# Reading the interface between a minibinder and GpW

The target is a GpW protein, from a family known for its role in joining bacteriophage heads to tails. Its site combines a strand near the C-terminus, a neighbouring helical face and a hairpin with an acidic turn.

Target sequence: MQTTDELLAEARTAYHRLQIGESAVEVRDSDGSSIRYTAANANMLVRYIKSLEAALEHRIGGPSSIIRFQTSKGLDR

Our 69-residue minibinder pairs its third strand with the target's C-terminal strand and lays its helix against the helical face and hairpin.

Starting sequence: SNNDDKIIITEKFILSKDENGNPVYEFILTIRIGGRQIKYIFTEPVDMPADDVKDIYQFIAKGIAKAAQ

In silico complex, binder last:
Amino acid sequence: MQTTDELLAEARTAYHRLQIGESAVEVRDSDGSSIRYTAANANMLVRYIKSLEAALEHRIGGPSSIIRFQTSKGLDR
Amino acid sequence: SNNDDKIIITEKFILSKDENGNPVYEFILTIRIGGRQIKYIFTEPVDMPADDVKDIYQFIAKGIAKAAQ
Repeated sequence: MQTTDELLAEARTAYHRLQIGESAVEVRDSDGSSIRYTAANANMLVRYIKSLEAALEHRIGGPSSIIRFQTSKGLDR
Repeated sequence: SNNDDKIIITEKFILSKDENGNPVYEFILTIRIGGRQIKYIFTEPVDMPADDVKDIYQFIAKGIAKAAQ
């Protein structure tokens, strides 16, 4: 069984592997599905990581809320 | 009747424009649990095929849904 924290750790490890030069990495869900990331879509892996972080901090407990993720063009260094 | 906090997930993927008029993909994920709702809005530049972006955001939606439980 994979918890959200375990999913987040795997995603962060995969992102590091891309940054140190792997041409592609796969990130798997607990049900066996996966997404292949390369340098061309690495920003989407960052998006995944940030969405899991936000979900852990902002569990649905209020009556209604909106969380926005906007593209940052090369500014996440 | 039943009070098991059923989770309802709605996904919407559209082509839109940002504040400068540039084309962007929007992925809107709405999660409802009981009478509560949270909406995640993702905006992505149009620099990869739409189907690849959809696959990634559907994967993201599963992760968020797990965190909500």

Every structure and every effect on binding described here comes from computation, not experiment. Each mutant is made from, and ranked against, the working design, meaning the best so far. Edits always refer to binder residues.

## F42H

Problem: Which tag does the prediction give F42H: better, worse or tie?

Solution: Worse. In the binder's strand, F42 rests against target F69. With histidine there, the complex cannot be modelled confidently. A smaller, more polar ring is probably a poorer partner for the target's phenylalanine, and F42 stays.

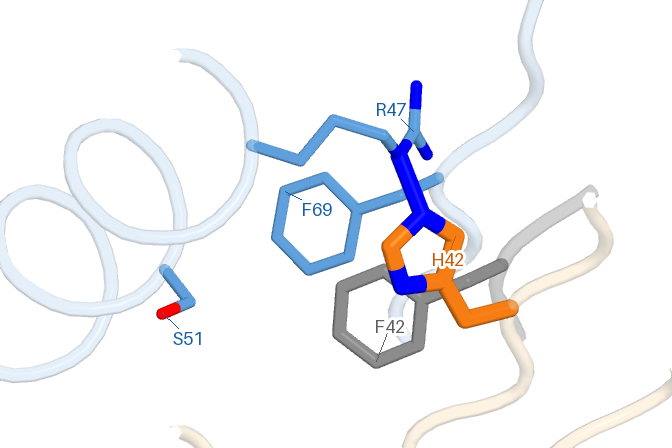
F42H is shown near target R47, S51 and F69, with the old side chain gray, the new one orange and target residues blue. Here and below, any dashes link polar atoms that lie close in one sampled model; the text goes by what most predictions agree on, which may be fewer bonds.

## D55A

Problem: What does D55A do to the predicted strength of the complex?

Solution: Strengthens it. On the binder's helix, D55 only grazes target I35, and alanine makes no lasting contact. Binder Q37 also loses its backbone hydrogen bond to target P63, so the contacts do not explain the gain. Perhaps removing a charge beside a hydrophobic residue helps. D55A enters the working design.

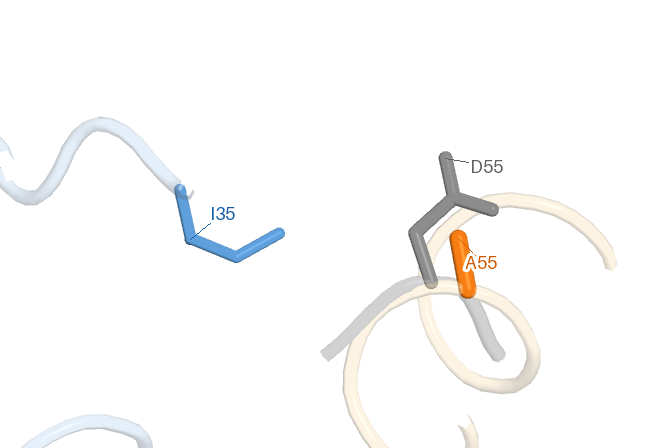
D55A is shown beside target I35.

## Q37N/F59I

Problem: Is any binding penalty expected from Q37N/F59I?

Solution: Yes, a large one. Binder Q37 bonds through its backbone to target S64 and S65, while F59, on the binder's helix, nestles among target V27, R28, D29, S34, I35 and Y48. The mutant has no reliable placement. Losing that well-packed ring is a plausible cause, but the edits are not separated here, and both are dropped.

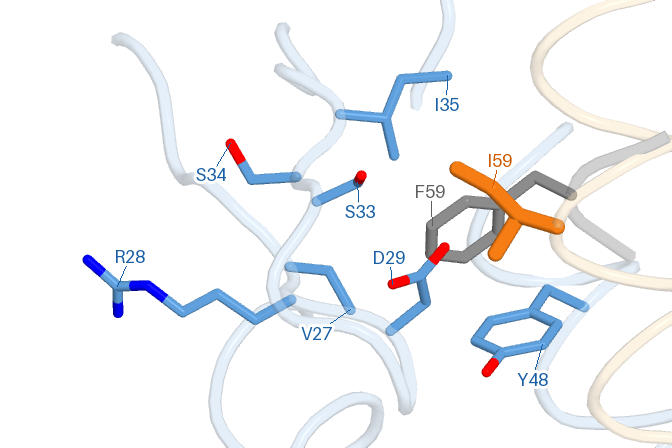
F59I is shown among target V27, R28, D29, I35 and Y48.

## K39H/F42V

Problem: Which label fits the prediction for K39H/F42V: beneficial, detrimental or neutral?

Solution: Strongly detrimental. Along the binder's strand, K39 pairs its backbone with target S65 and I67 and touches I66. Binder F42 now lies against target R47, S51 and F69. The mutant yields no trustworthy complex. Valine may be too short to replace the ring, though histidine could share the blame. Neither is kept.

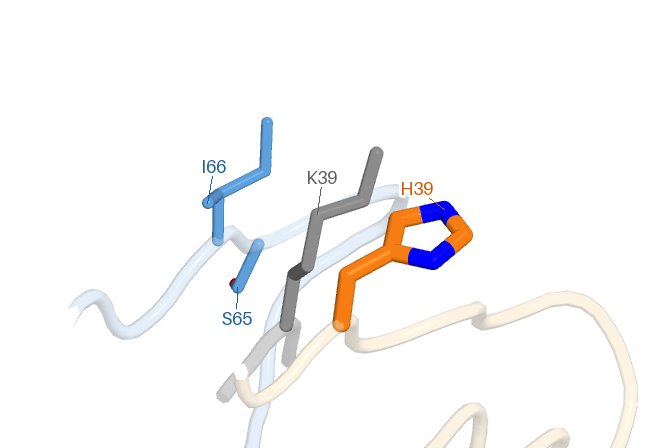
K39H is shown with target S65 and I66.

## M48K

Problem: Is predicted binding enhanced by M48K?

Solution: Yes, enhanced. In the working design, the binder's loop residue M48 has no consistent partner, whereas lysine leans on target N41. A long side chain with a charged tip may suit this polar edge. Elsewhere, binder Q37 trades a backbone bond to target S64 for one to P63, and binder A67 loses one to target R59. M48K carries forward.

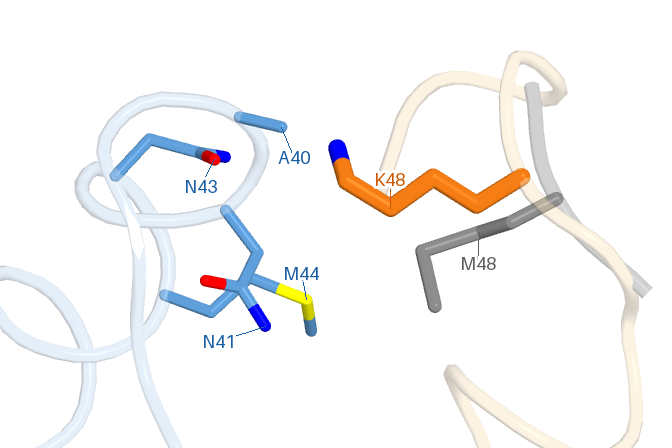
M48K is shown near target A40, N41, N43 and M44.

## D52E

Problem: Is D52E computed to be better, worse or a tie?

Solution: Better. On the binder's helix, D52 makes no persistent contact, but glutamate hydrogen-bonds to target N41. The charge is unchanged, so the likely advantage is the reach of an extra methylene. D52E joins the working design.

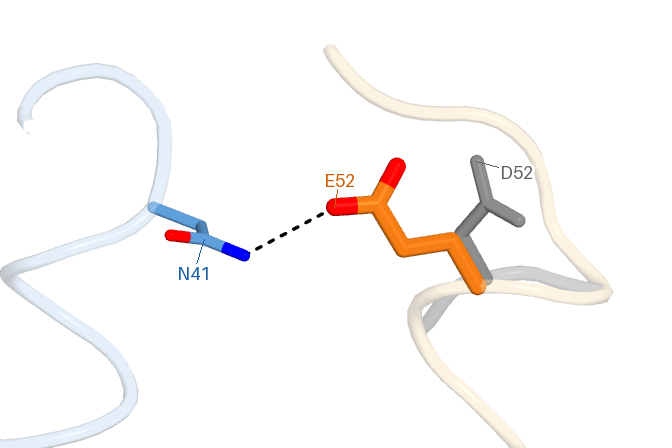
D52E is shown with target N41.

## I64M

Problem: What does I64M do to the modelled strength of the complex?

Solution: Weakens it. The binder's helix residue I64 meets target S51. Methionine touches both S51 and A55 of the target, but binder E52 loses its bond to target N41. That loss, or the cost of ordering a flexible side chain, may outweigh the added packing. I64 stays.

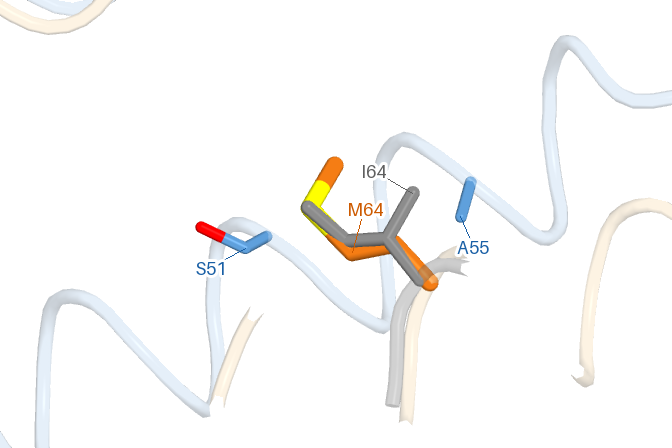
I64M is shown beside target S51 and A55.

## Q37E

Problem: Does Q37E carry any predicted binding penalty?

Solution: None, and no bonus either. Backbone pairing with target S65 persists, while another backbone bond shifts from target P63 to S64. Binder R36 gains a bond to target G62, and binder I38 loses contact with target I67. Position 37 works through its main chain, which probably explains the tolerance. The edit is not adopted.

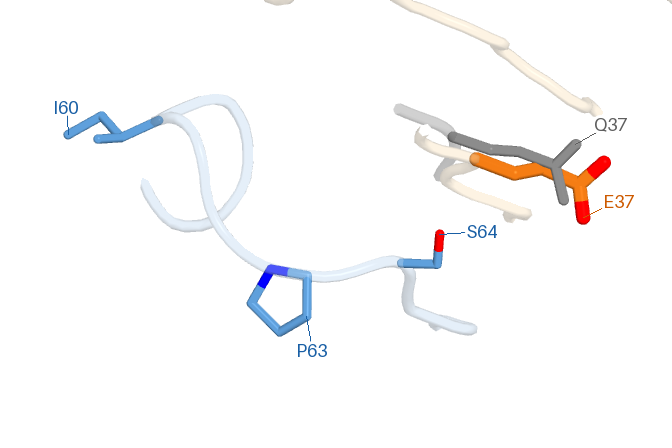
Q37E is shown near target I60, P63 and S64.

## K39N

Problem: Is K39N predicted to be beneficial, detrimental or neutral?

Solution: Neutral. Like lysine, asparagine pairs its backbone with target S65 and I67, and it also touches target I66. Strand pairing apparently needs no positive charge here. The working design keeps K39.

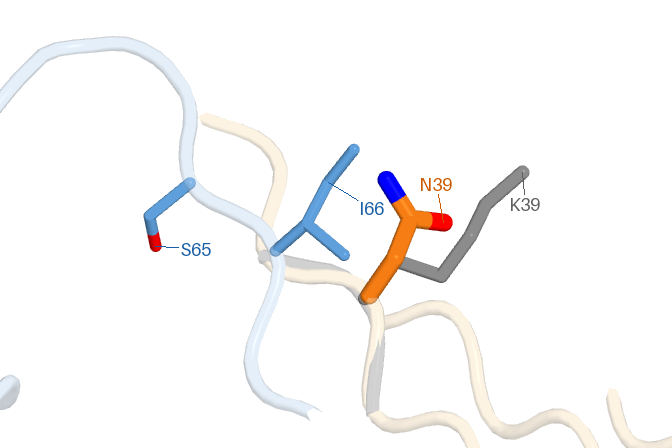
K39N is shown with target S65 and I66.

## E44Y

Problem: Does E44Y enhance modelled binding?

Solution: No, it greatly diminishes it. At the end of the binder's strand, E44 forms a salt bridge with target R47, hydrogen-bonds to target N43 and lies against target M44. With tyrosine, no dependable arrangement emerges. A neutral ring cannot supply the salt bridge and may also crowd the site. E44 stays.

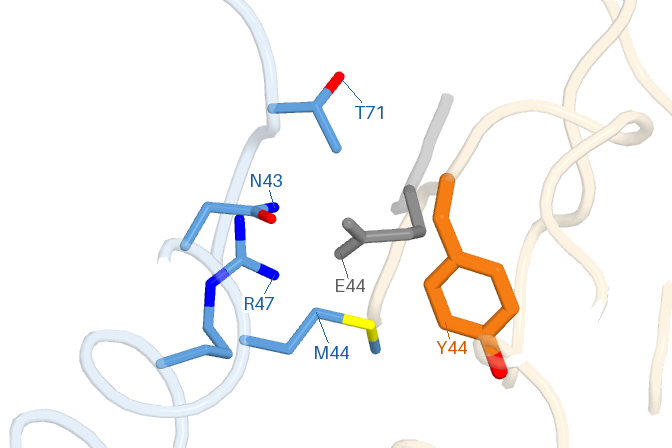
E44Y, laid onto the earlier design's pose, is shown with target N43, M44, R47 and T71.

## I41N

Problem: How does the prediction tag I41N: better, worse or tie?

Solution: Worse. Binder I41 does two jobs, pairing its backbone with target I67 and F69 and packing its side chain against target I66 and R68. Asparagine preserves only the pairing, which suggests that hydrophobic contact across the strands matters here. I41 is retained.

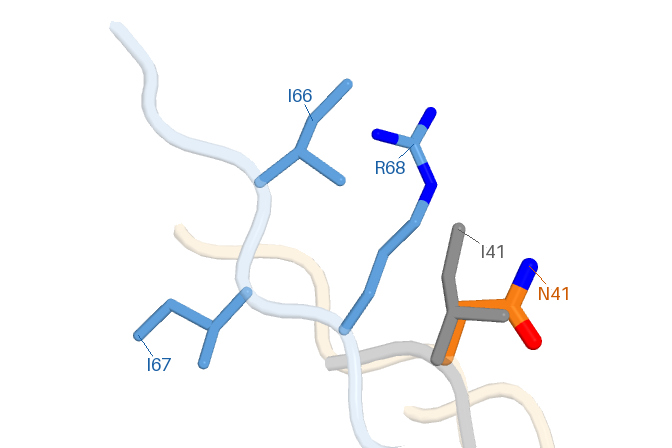
I41N is shown against target I66, I67 and R68.

## Y57H

Problem: What happens to the computed strength of the complex with Y57H?

Solution: It falls sharply. From the binder's helix, Y57 presses against target M44 and R47 and hydrogen-bonds to the latter. Histidine keeps the bond but loses the packing, so the larger ring appears important. Binder K48 and E52 also let go of target N41, and new contacts elsewhere, including binder Y40 with target A55, do not compensate. Y57 stays.

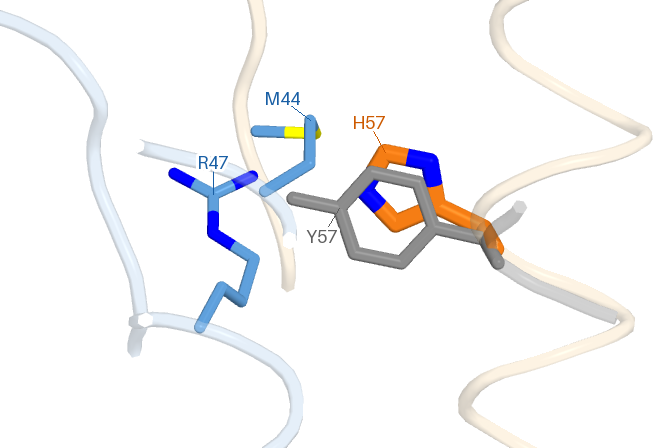
Y57H is shown with target M44 and R47.

## T43N

Problem: Any predicted binding penalty from T43N?

Solution: No penalty, and no bonus. Both residues pair their backbones with target F69. Asparagine gives up a backbone bond to target R47 and holds target T71 through its main chain instead of its side chain. The continued strand pairing may be enough. The working design is unchanged.

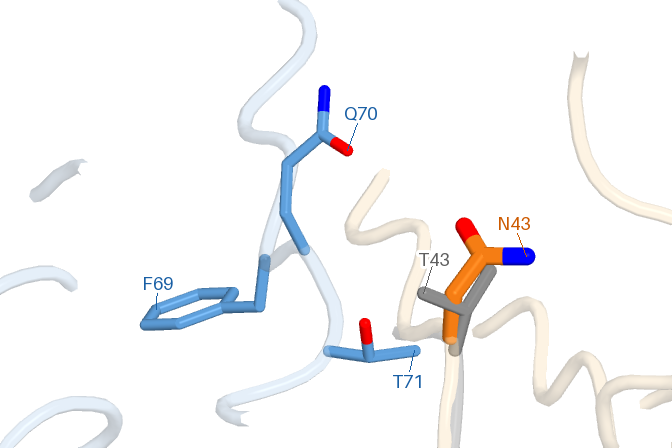
T43N is shown beside target F69, Q70 and T71.

## F59E

Problem: Which label does the computation give F59E: beneficial, detrimental or neutral?

Solution: Severely detrimental. Of the ring's broad packing against the target's hairpin and Y48, glutamate retains only the contact with target I35. It also brings negative charge close to target D29 and D31. Lost packing and repulsion probably act together, and F59 remains.

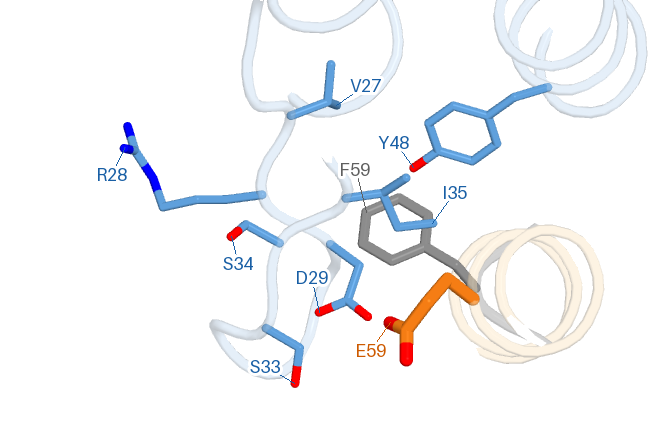
F59E is shown among target V27, R28, D29, I35 and Y48.

## Q37I/K66R

Problem: Is binding expected to be enhanced by Q37I/K66R?

Solution: Yes, enhanced. Near the end of the binder's helix, K66 contacts target Q2, T3 and L7. Arginine instead rests on target S30 and forms a salt bridge with target D29, which binder K62 relinquishes. Binder I37 keeps the backbone pairing with target S65 and swaps target P63 for S64. The neutral Q37E mutant makes the same swap, hinting that arginine contributes, but neither edit is tested alone. Both carry forward.

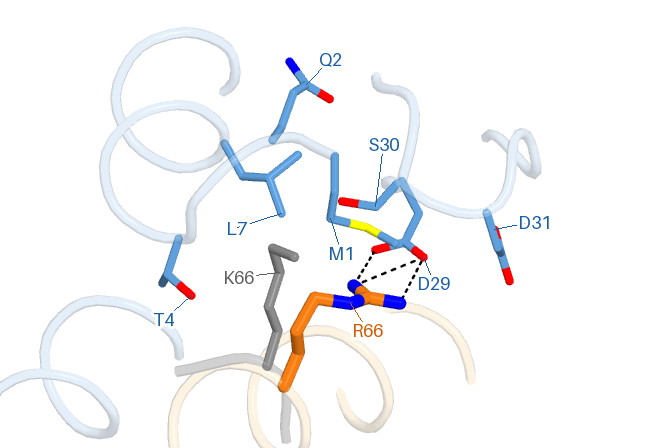
K66R is shown with target Q2, L7, D29, S30 and D31.

## E52S/R66E

Problem: Is the prediction for E52S/R66E better, worse or a tie?

Solution: Far worse. Binder E52 by now only brushes target N41, while binder R66 engages target D29 and S30. The mutant cannot be placed with confidence. Reversing the charge beside the acidic turn could cause repulsion, although serine's shorter reach may matter too. Both edits are dropped.

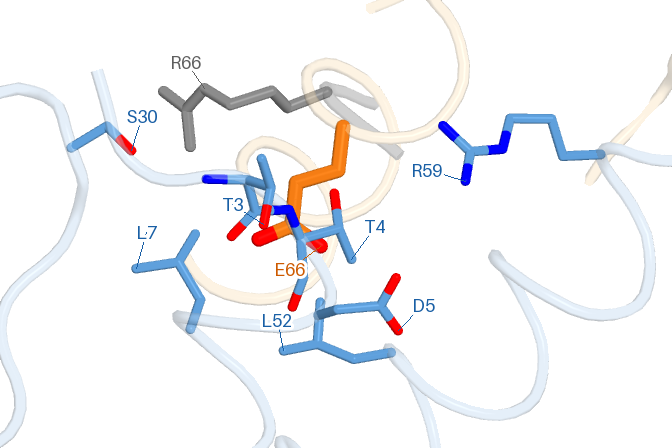
R66E, laid onto the earlier design's pose, is shown near target T4, D5, L7, S30 and R59.

## K48A/R66K

Problem: What does K48A/R66K do to the predicted strength of the complex?

Solution: Weakens it greatly. Alanine loses the contact of binder K48 with target N41. Binder K66 keeps the salt bridge to target D29, hydrogen-bonds to target S30 and touches target L7. The surviving bridge casts suspicion on the shortened loop side chain, but lysine may also be an imperfect substitute for arginine. Neither edit is kept.

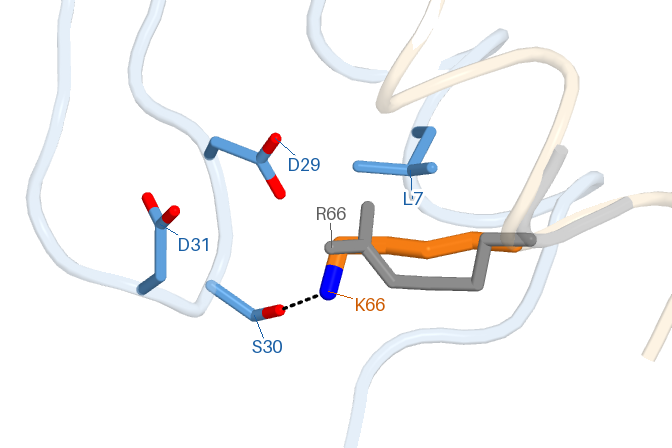
R66K is shown with target L7, D29, S30 and D31.

## I56Y/F59Y

Problem: Is there a computed binding penalty from I56Y/F59Y?

Solution: Yes, a heavy one. Binder I56 sits against target I35 and M44, and binder F59, a helical turn away, also meets target I35 as it packs against the hairpin. The mutant gives no credible bound structure. Extra bulk and hydroxyl groups may not fit this shared patch, though either edit could be responsible. Both are set aside.

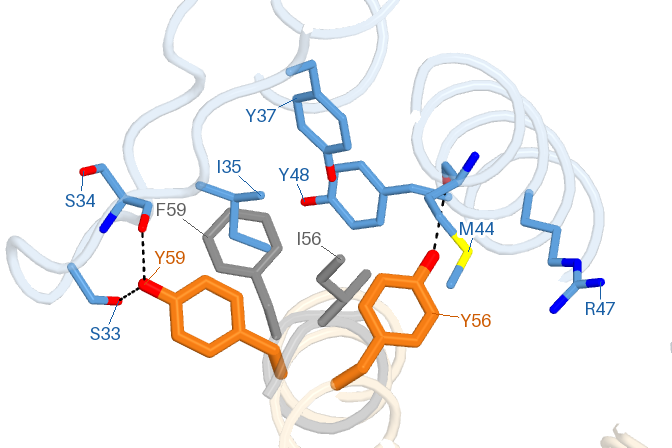
I56Y/F59Y is shown among target I35, Y37, M44, R47 and Y48.

## The design with Q37I/M48K/D52E/D55A/K66R

The last working design is the best of the series. Its predicted binding is far better than that of the start, and its interface is modelled with confidence.

Final sequence: SNNDDKIIITEKFILSKDENGNPVYEFILTIRIGGRIIKYIFTEPVDKPADEVKAIYQFIAKGIARAAQ

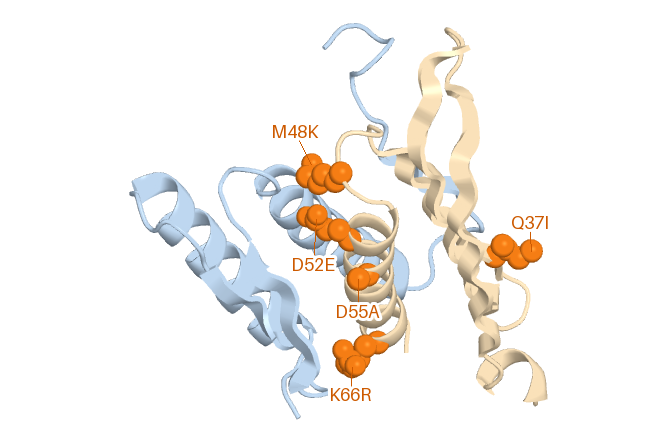
The whole final complex is shown with the target pale blue, the binder pale orange and side chains that differ from the start as orange spheres.

So what does GpW want from a binder? The predictions favor a strand that pairs with the target from S65 to T71. Binder positions 37, 39 and 43 work mainly through the backbone and tolerate some substitution. The side chains matter more at 41, 42 and 44, where the preferred residues are a branched hydrophobic one, a phenylalanine against target F69 and a glutamate facing target R47.

On the binder's helix, the predictions favor keeping the hydrophobic face of I56, Y57, F59, I60 and I64, especially its aromatic rings, although I60 is untested. Around it they favor alanine at 55, long polar side chains at 48 and 52 that reach toward target N41, and, on evidence from paired edits only, arginine at 66 near target D29. They argue against acids beside the target's acidic turn, smaller or more polar residues at packed positions, and added bulk at 56 and 59 together.